The target is the hydrogenase maturation factor HypA from Bacillota.

Target sequence: MHELPVILGILNTVQRTAEENYLCSVTKICLRIGELSDLVEECMQIYFDSASEGTVCEGAQLVIVRNPAKLRCTVCGHEFPHEHAFSCPVCGGSAEWIRGSGSGCVVESIEGEA

Starting nanobody, numbered sequentially along the chain, as is the target: QVQLVESGGGLVQPGGSLRLSCAASGFIFSLHVMSWVRQAPGEGFEWVSSISNTGRRLDGDSAKGRFTTSRDDAKNTLYLQMSNLQPEDTGVYYCATAKSIFPKNPFGSWGQGTQVTVSS

The predicted pose of the binder on its target:
Amino acid sequence: MHELPVILGILNTVQRTAEENYLCSVTKICLRIGELSDLVEECMQIYFDSASEGTVCEGAQLVIVRNPAKLRCTVCGHEFPHEHAFSCPVCGGSAEWIRGSGSGCVVESIEGEA
Amino acid sequence: QVQLVESGGGLVQPGGSLRLSCAASGFIFSLHVMSWVRQAPGEGFEWVSSISNTGRRLDGDSAKGRFTTSRDDAKNTLYLQMSNLQPEDTGVYYCATAKSIFPKNPFGSWGQGTQVTVSS
């Protein structure tokens, strides 16, 4: 799995955000990553540490939160997480994946010092 | 190994122009803020200008209106276009890495500098 291009994109986004907010250092980066993503969290910090050397992001801790994939019942419309069941927990009907849920990697927030 | 090599300095008359270049290697140039810093004989270092990895510029008072910093990330090269040069601009010009465009951060790696001399 190739986490490096994702890390470079995160760095570009965080550096822009830090500049806009007048930060002289970034200490924490919260990432929201979809449940269906095959990114390996341990590798992300390692690649981030290497790629961020000399930038305002050097030494920042990545904090990763997963967004679940979600299903919607085609009979009653109930929405539920993919974790346990492929049929509706309310009515037993069939369910479909909610397109876009559980995917992507975005910077949620950053913390740093001015 | 970070390497920064400045070039383009020389002797120029007052009112003249020069274009300095800085060739960079050994790091991911496109992710770094780059700065120009100068030192006149017998003086301390003076920050000239910075350009962020996103292209935002911040210029020092001595550069405002006369000097333009630019970068070419495909060529890993930083530029300083200097115009209307005056004797006060004489000195050694260095390119340096920085963590941000804001001058409170210390500079990282430095080049060896290129001499600019403005005299009649």
């Amino acid at each position: 799995m190739h986490e490096l291009p994702v890390i470079l994109g995160i760095l570009n986004t965080v550096q822009r955000t830090a500049e806009e907010n007048y930060l002289c250092s970034v200490t924490k980066i919260c990432l929201r990553i979809g449940e269906l993503s095959d990114l390996v969290e341990e590798c992300m910090q390692i690649y981030f540490d290497s790629a961020s050397e000399g930038t305002v992001c050097e030494g920042a801790q990545l904090v990763i939160v997963r967004n679940p994939a979600k299903l919607r019942c085609t009979v009653c419309g109930h929405e539920f997480p993919h974790e346990h069941a492929f049929s509706c927990p309310v009515c037993g009907g069939s369910a479909e994946w909610i397109r876009g849920s559980g995917s992507g990697c975005v910077v949620e927030s950053i913390e740093g010092e001015a | 190994q970070v390497q920064l090599v400045e070039s383009g300095g020389g002797l120029v008359q007052p009112g003249g122009s020069l274009r300095l270049s800085c060739a960079a290697s050994g790091f991911i140039f496109s992710l770094h803020v780059m700065s120009w810093v100068r030192q006149a004989p017998g003086e301390g270092f003076e920050w000239v200008s910075s350009i962020s990895n996103t292209g935002r510029r911040l210029d020092g008072d001595s550069a405002k209106g006369r000097f333009t910093t630019s970068r070419d990330d495909a060529k890993n090269t930083l530029y300083l276009q200097m115009s209307n040069l005056q004797p006060e601009d004489t000195g050694v010009y260095y390119c340096a890495t920085a963590k941000s465009i804001f001058p409170k951060n210390p500079f990282g790696s430095w080049g060896q500098g290129t001499q600019v001399t403005v005299s009649s």

All structures and outcomes here are computed rather than measured, with each predicted complex scored at its interface.

## Step 1: CDR1 and CDR2

How does the binder fare with I28F, T54I and R56F together?

Prediction: The variant scores below the starting design, which remains the current lead. Originally, binder I28 grazes target L8, T54 rests against target R16 and hydrogen-bonds to E19, and R56 also lies against E19. The variant cannot be placed reliably, so its contacts are unknown. Removing two polar groups beside a glutamate may be costly, but no single edit can be blamed.

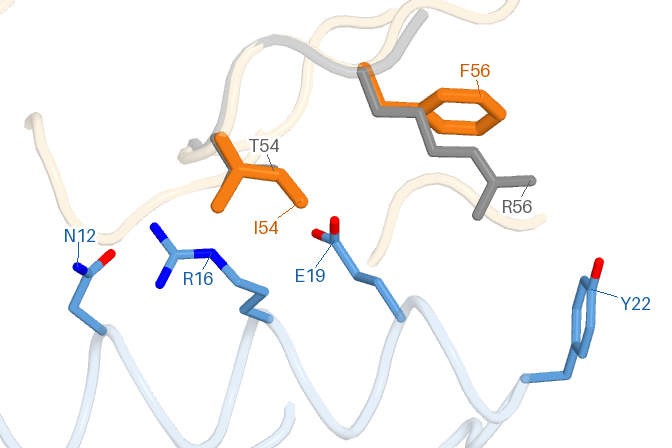
T54I and R56F with target N12, R16, E19 and Y22, showing old side chains in gray, new ones in orange and target residues in blue. Only one of the repeated predictions is pictured each time, with dashes for its possible hydrogen bonds; the text goes by what most predictions agree on, which may be fewer bonds.

## Step 2: Position 54

What does T54W do on its own?

Prediction: It is superior by the score and becomes the current lead. The tryptophan lies against target R16 and E19. The hydrogen bonds from binder T54 and S52 to E19 disappear, while binder R56 gains a salt bridge to it. A broad ring probably covers these long helix side chains better than threonine can.

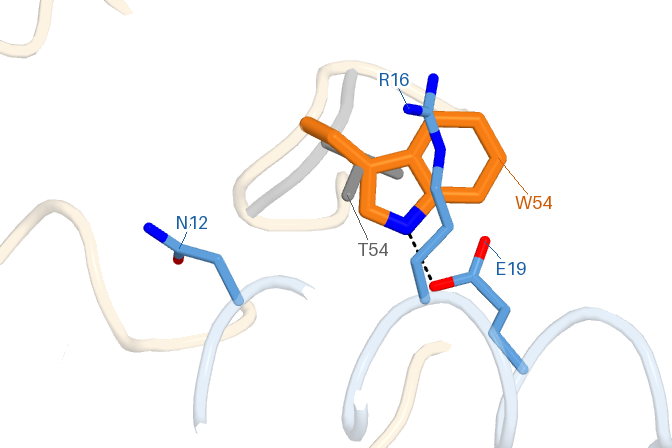
T54W with target N12, R16 and E19.

## Step 3: Position 104

How does K104I in CDR3 compare with the current lead?

Prediction: It is inferior by the score and is dropped. Binder K104 sits against target C24 and hydrogen-bonds to the backbone of A114. Isoleucine loses that bond and only brushes C24, and binder F102 loses contact with target E19. Lysine's reach and polar tip seem to suit this spot.

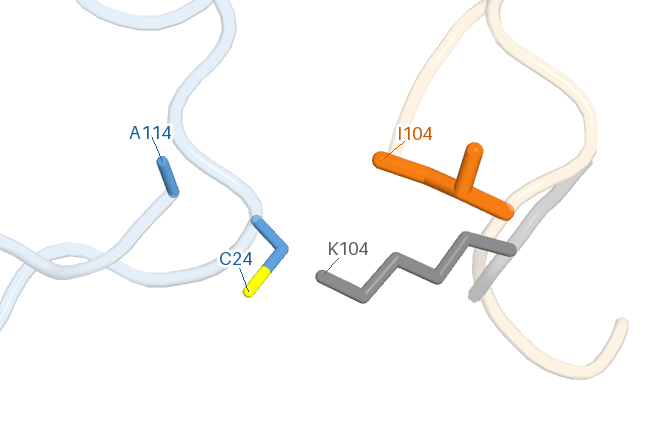
K104I with target C24 and A114.

## Step 4: Position 98

What follows from A98L in CDR3?

Prediction: The variant falls far below the current lead and is discarded. Binder A98 only skims G54 in a target loop, and with leucine there is no dependable model of the complex. So slight a contact explains little, though a larger side chain may crowd the target loop or disturb CDR3.

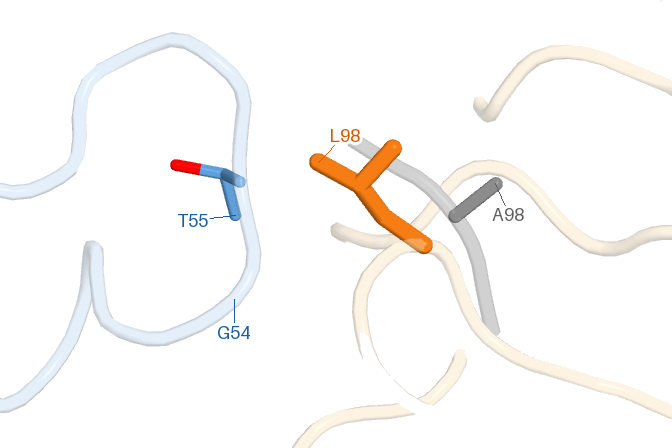
A98L, overlaid on the earlier design's pose, with target G54 and T55.

## Step 5: Three loops

What happens when L31F, R56E and F102M are combined?

Prediction: By the score, the combination is far inferior, and the current lead stays. In the lead, binder L31 meets target L11 and Q15, R56 forms its salt bridge with E19, and F102 touches E19 and Y22. The variant's placement is uncertain. A glutamate at binder position 56 could repel target E19, although the other edits may contribute.

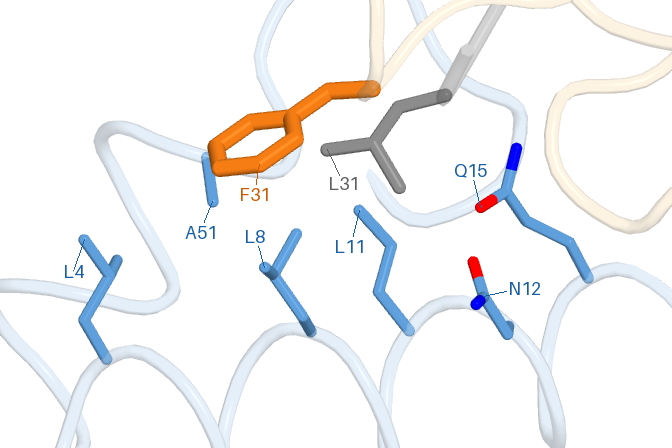
L31F with target L8, L11, N12 and Q15.

## Step 6: Position 101

Where does I101L in CDR3 leave the design?

Prediction: It scores about level with the current lead and is not kept. Leucine leans on target E19 just as isoleucine does, so the two similar shapes appear interchangeable. Binder F102 loses its E19 contact, apparently at little cost.

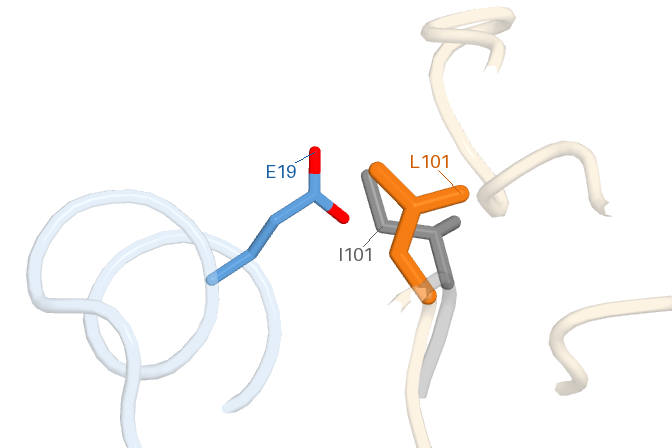
I101L with target E19.

## Step 7: CDR1 and CDR3

How do L31Y, A98N and F102Y perform as a set?

Prediction: They score far below the current lead, and none is carried forward. All three side chains grow: binder 31 beside target L11 and Q15, 98 beside G54, and 102 beside E19 and Y22. No trustworthy arrangement of the two proteins emerges. Crowding at position 98 would agree with step 4, but this set cannot establish it.

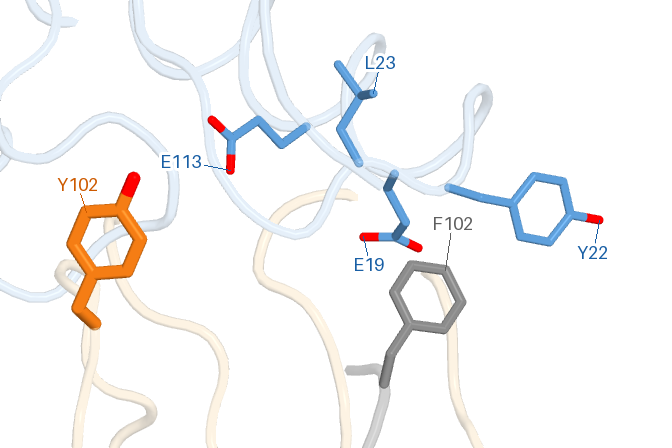
F102Y, overlaid on the earlier design's pose, with target E19, Y22, L23 and E113.

## Step 8: Position 105

What is the effect of N105D in CDR3?

Prediction: The current lead scores above this variant and is retained. Binder N105 lies against target C24 and hydrogen-bonds to its backbone, whereas aspartate keeps only a faint contact. Aspartate has nearly the same shape but lacks the amide's hydrogen-bond donor, which plausibly explains the loss.

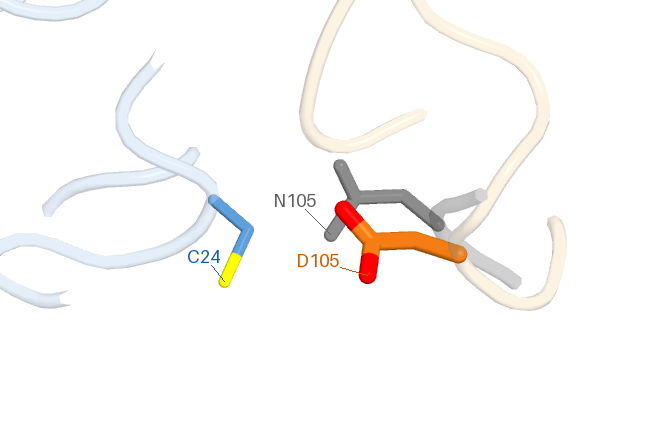
N105D with target C24.

## Step 9: CDR2 and CDR3

What comes of making R56L, I101P and K104R at once?

Prediction: The result is far inferior by the score and is set aside. In the lead, binder R56 and I101 both meet target E19, while K104 reaches C24 and A114. The variant has no reliable position on the target. Leucine cannot form the salt bridge, and proline may reshape CDR3, but these effects cannot be separated.

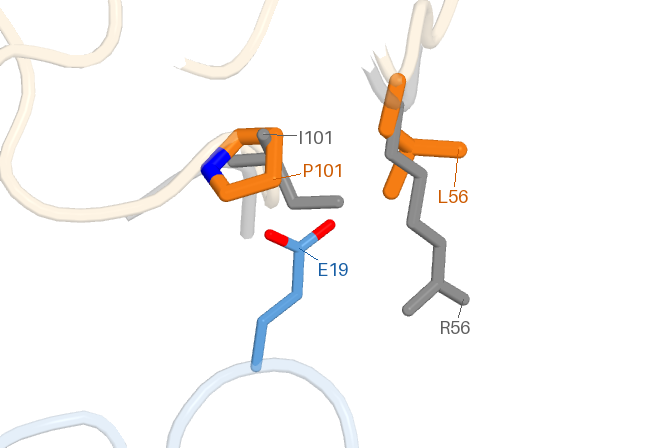
R56L and I101P with target E19.

## Step 10: Position 28

How does the design respond to I28M in CDR1?

Prediction: The score is essentially unchanged, so the current lead keeps I28. Flexible methionine makes fuller contact with target L8 than isoleucine does, but binder N53 loses a hydrogen bond to target Q15. The gain and the loss may cancel.

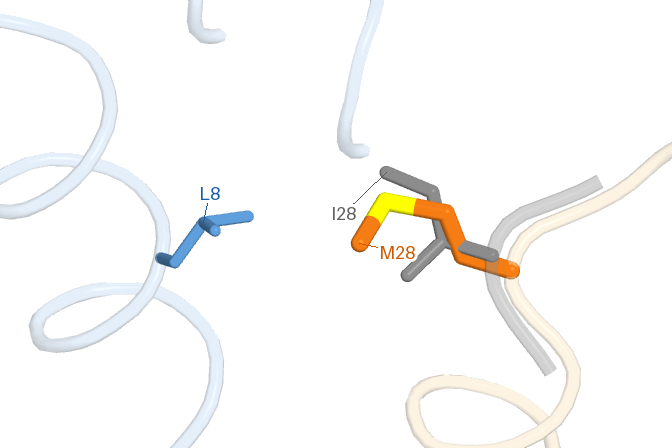
I28M with target L8.

## Step 11: CDR1 and CDR3

Where do L31P, H32Y and K99H together place the binder?

Prediction: They put it far below the current lead and are not adopted. Binder L31 makes a backbone hydrogen bond to target Q15, and H32 bonds to the backbone of target E53 while touching G54 and T55. Binder K99 pairs backbones with target V56 and forms a salt bridge with E58. The variant's binding mode is unresolved. Proline lacks a backbone NH and histidine is shorter than lysine and mostly neutral, so several interactions could be at risk.

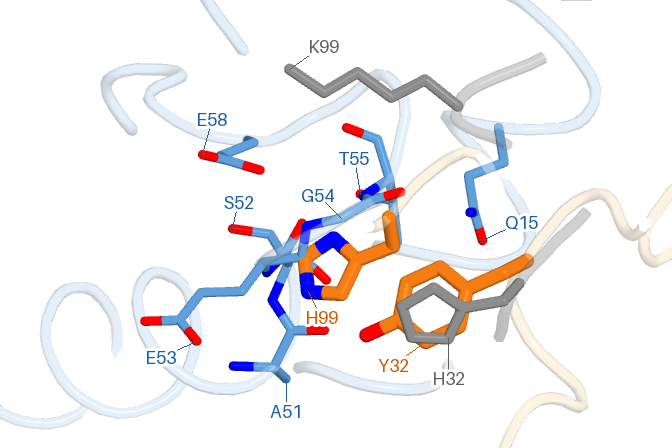
K99H and H32Y, overlaid on the earlier design's pose, with target Q15, E53, G54, T55 and E58.

## Step 12: Within CDR3

What do A98S, F102Y and P103R do in combination?

Prediction: The variant scores above the current lead and replaces it, carrying all three edits forward. Binder Y102 keeps the ring contact with target Y22 and adds a hydrogen bond to the backbone of E19, presumably through its hydroxyl. Binder S98 still only skims target G54, and neither residue at 103 touches the target consistently.

Elsewhere, binder S52 regains its bond to target E19, W54 reaches N12, and K99 meets G54, while L31 leaves L11. The tyrosine is a plausible contributor, but it is not isolated here, and it also appears in the far inferior variant of step 7.

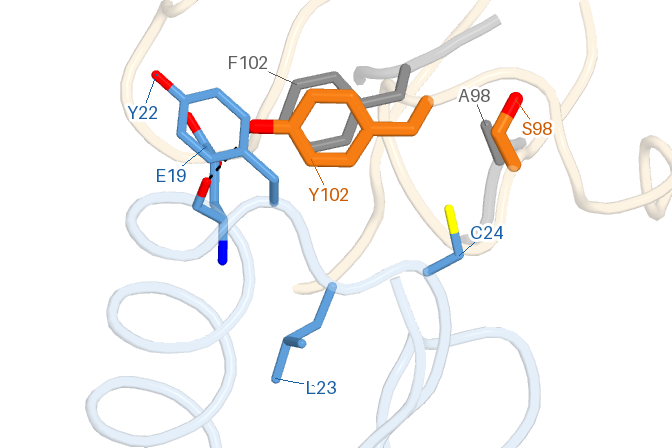
F102Y and A98S with target E19, Y22, L23 and C24.

## Step 13: Position 53

What does N53P in CDR2 bring?

Prediction: This edit is superior by the score and joins the current lead. Binder N53 only brushes target Q15, and proline has no consistent target contact. The gains lie nearby: binder I28 settles against target L8, L31 meets N12, and W54 exchanges simple contact with N12 for a hydrogen bond. Proline restricts the backbone, so it may act indirectly by holding CDR2 in a useful shape.

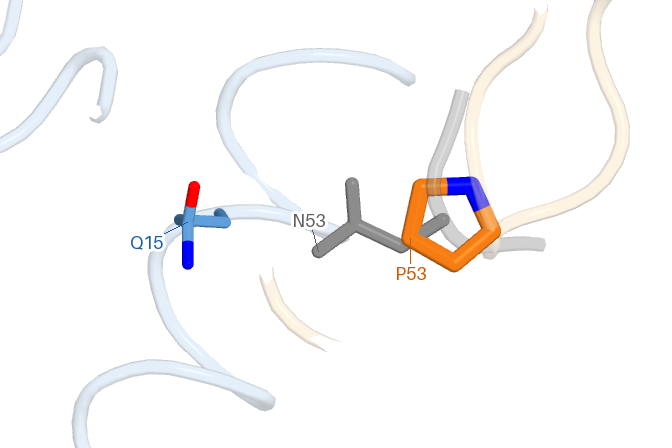
N53P with target Q15.

## Step 14: Position 100

How does S100R in CDR3 turn out?

Prediction: It scores far below the current lead, which keeps its serine. Binder S100 nestles against target C24, but the arginine variant cannot be positioned with confidence. The site may lack room for a long, charged side chain.

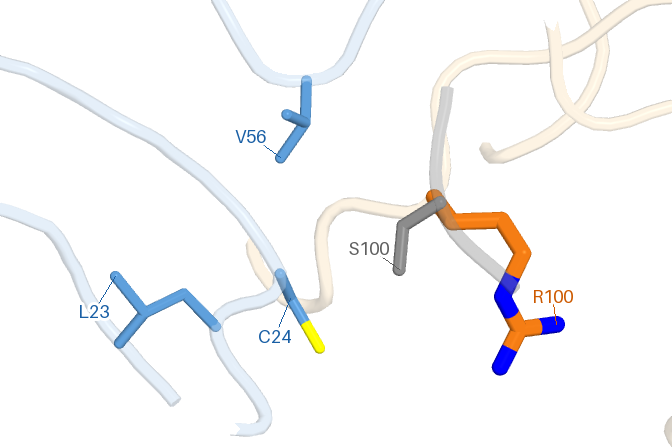
S100R, overlaid on the earlier design's pose, with target L23, C24 and V56.

## Step 15: CDR2 and CDR3

What is the outcome of W54F, R56K and Y102F together?

Prediction: The current lead is far superior by the score and stands. In it, binder W54 hydrogen-bonds to target N12, and both R56 and Y102 bond to the backbone of E19. The variant yields no credible complex. Each swap looks conservative, yet each removes or changes a hydrogen-bonding group: the indole NH, the guanidinium and the hydroxyl. Those groups may matter, though their individual shares are unknown.

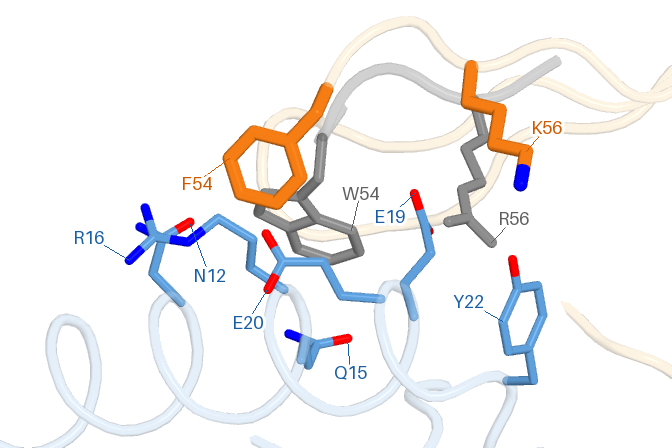
W54F and R56K, overlaid on the earlier design's pose, with target N12, Q15, R16, E19 and Y22.

## Step 16: Position 99

What happens with K99A alone?

Prediction: The design drops far below the current lead, and the edit is discarded. Binder K99 lies along target G54 and T55, pairs backbones with V56 and forms a salt bridge with E58. With alanine, the model finds no convincing placement. Alanine could still make the backbone bond, so lysine's length, charge or both are probably what count.

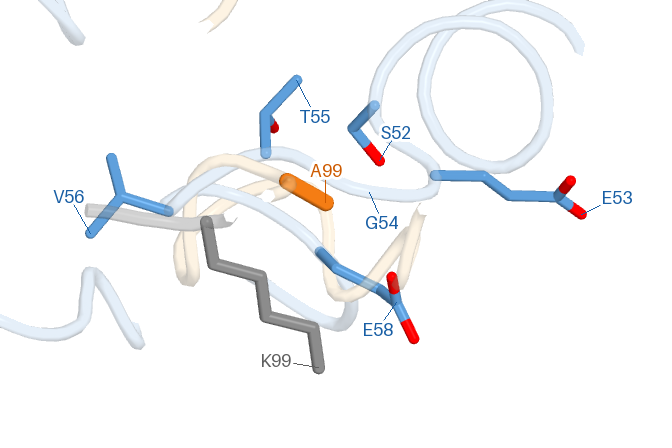
K99A, overlaid on the earlier design's pose, with target G54, T55, V56 and E58.

## Step 17: CDR1 and CDR3

How does the set H32R, K99L and Y102Q compare?

Prediction: It is far inferior by the score, leaving the current lead in place. The edits replace binder H32 beside target E53, K99 beside E58, and the Y102 ring beside E19 and Y22. The new contacts cannot be determined. Losing the lysine fits step 16, but the other edits could also be responsible.

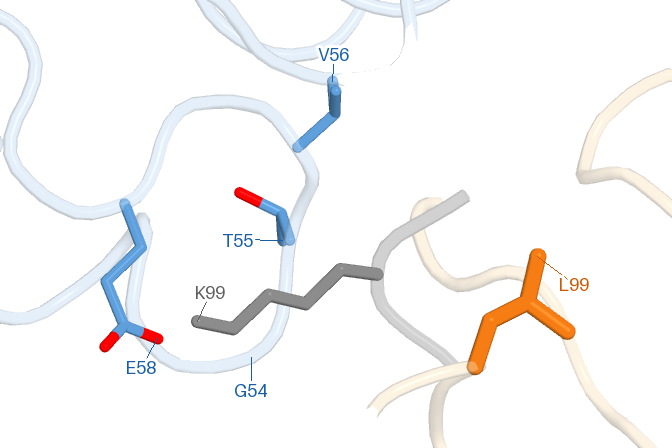
K99L, overlaid on the earlier design's pose, with target G54, T55, V56 and E58.

## What the predictions favor

The best design comes from step 13 and carries N53P, T54W, A98S, F102Y and P103R. It scores far above the start, and its predicted interface is moderately confident.

Final sequence: QVQLVESGGGLVQPGGSLRLSCAASGFIFSLHVMSWVRQAPGEGFEWVSSISPWGRRLDGDSAKGRFTTSRDDAKNTLYLQMSNLQPEDTGVYYCATSKSIYRKNPFGSWGQGTQVTVSS

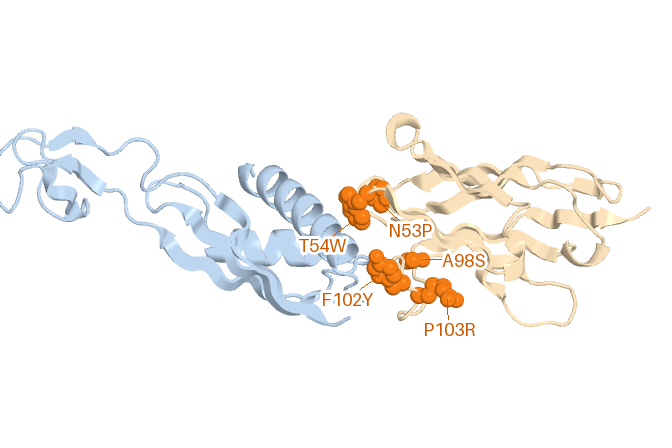
The whole final complex, with the target in pale blue, the binder in pale orange and side chains that differ from the start as orange spheres.

Along the target helix, the predictions favor a broad ring with a hydrogen-bond donor at binder position 54, where tryptophan spans target N12, Q15, R16 and E19. Proline at binder 53 appears to support it. Target E19 is a hub, met by binder S52, W54, R56, I101 and Y102, though the case for R56 and Y102 rests on combined edits. Aliphatic residues suit binder 28 and 101, where the similar swaps make little difference.

At the target loop from E53 to E58, the predictions favor binder K99 for its reach and charge, alongside H32 and a small residue at 98. Near target C24, they favor a small residue at binder 100 and lysine at 104, which reaches the backbone of target A114. Asparagine is preferred to aspartate at binder 105, although it is not among the final design's contacts.

The predictions argue against bulk at binder 98 or 100, trimming K99, and removing the polar tip of K104. More tentatively, they discourage stripping hydrogen-bond donors from the binder residues around target E19 or placing a negative charge beside it.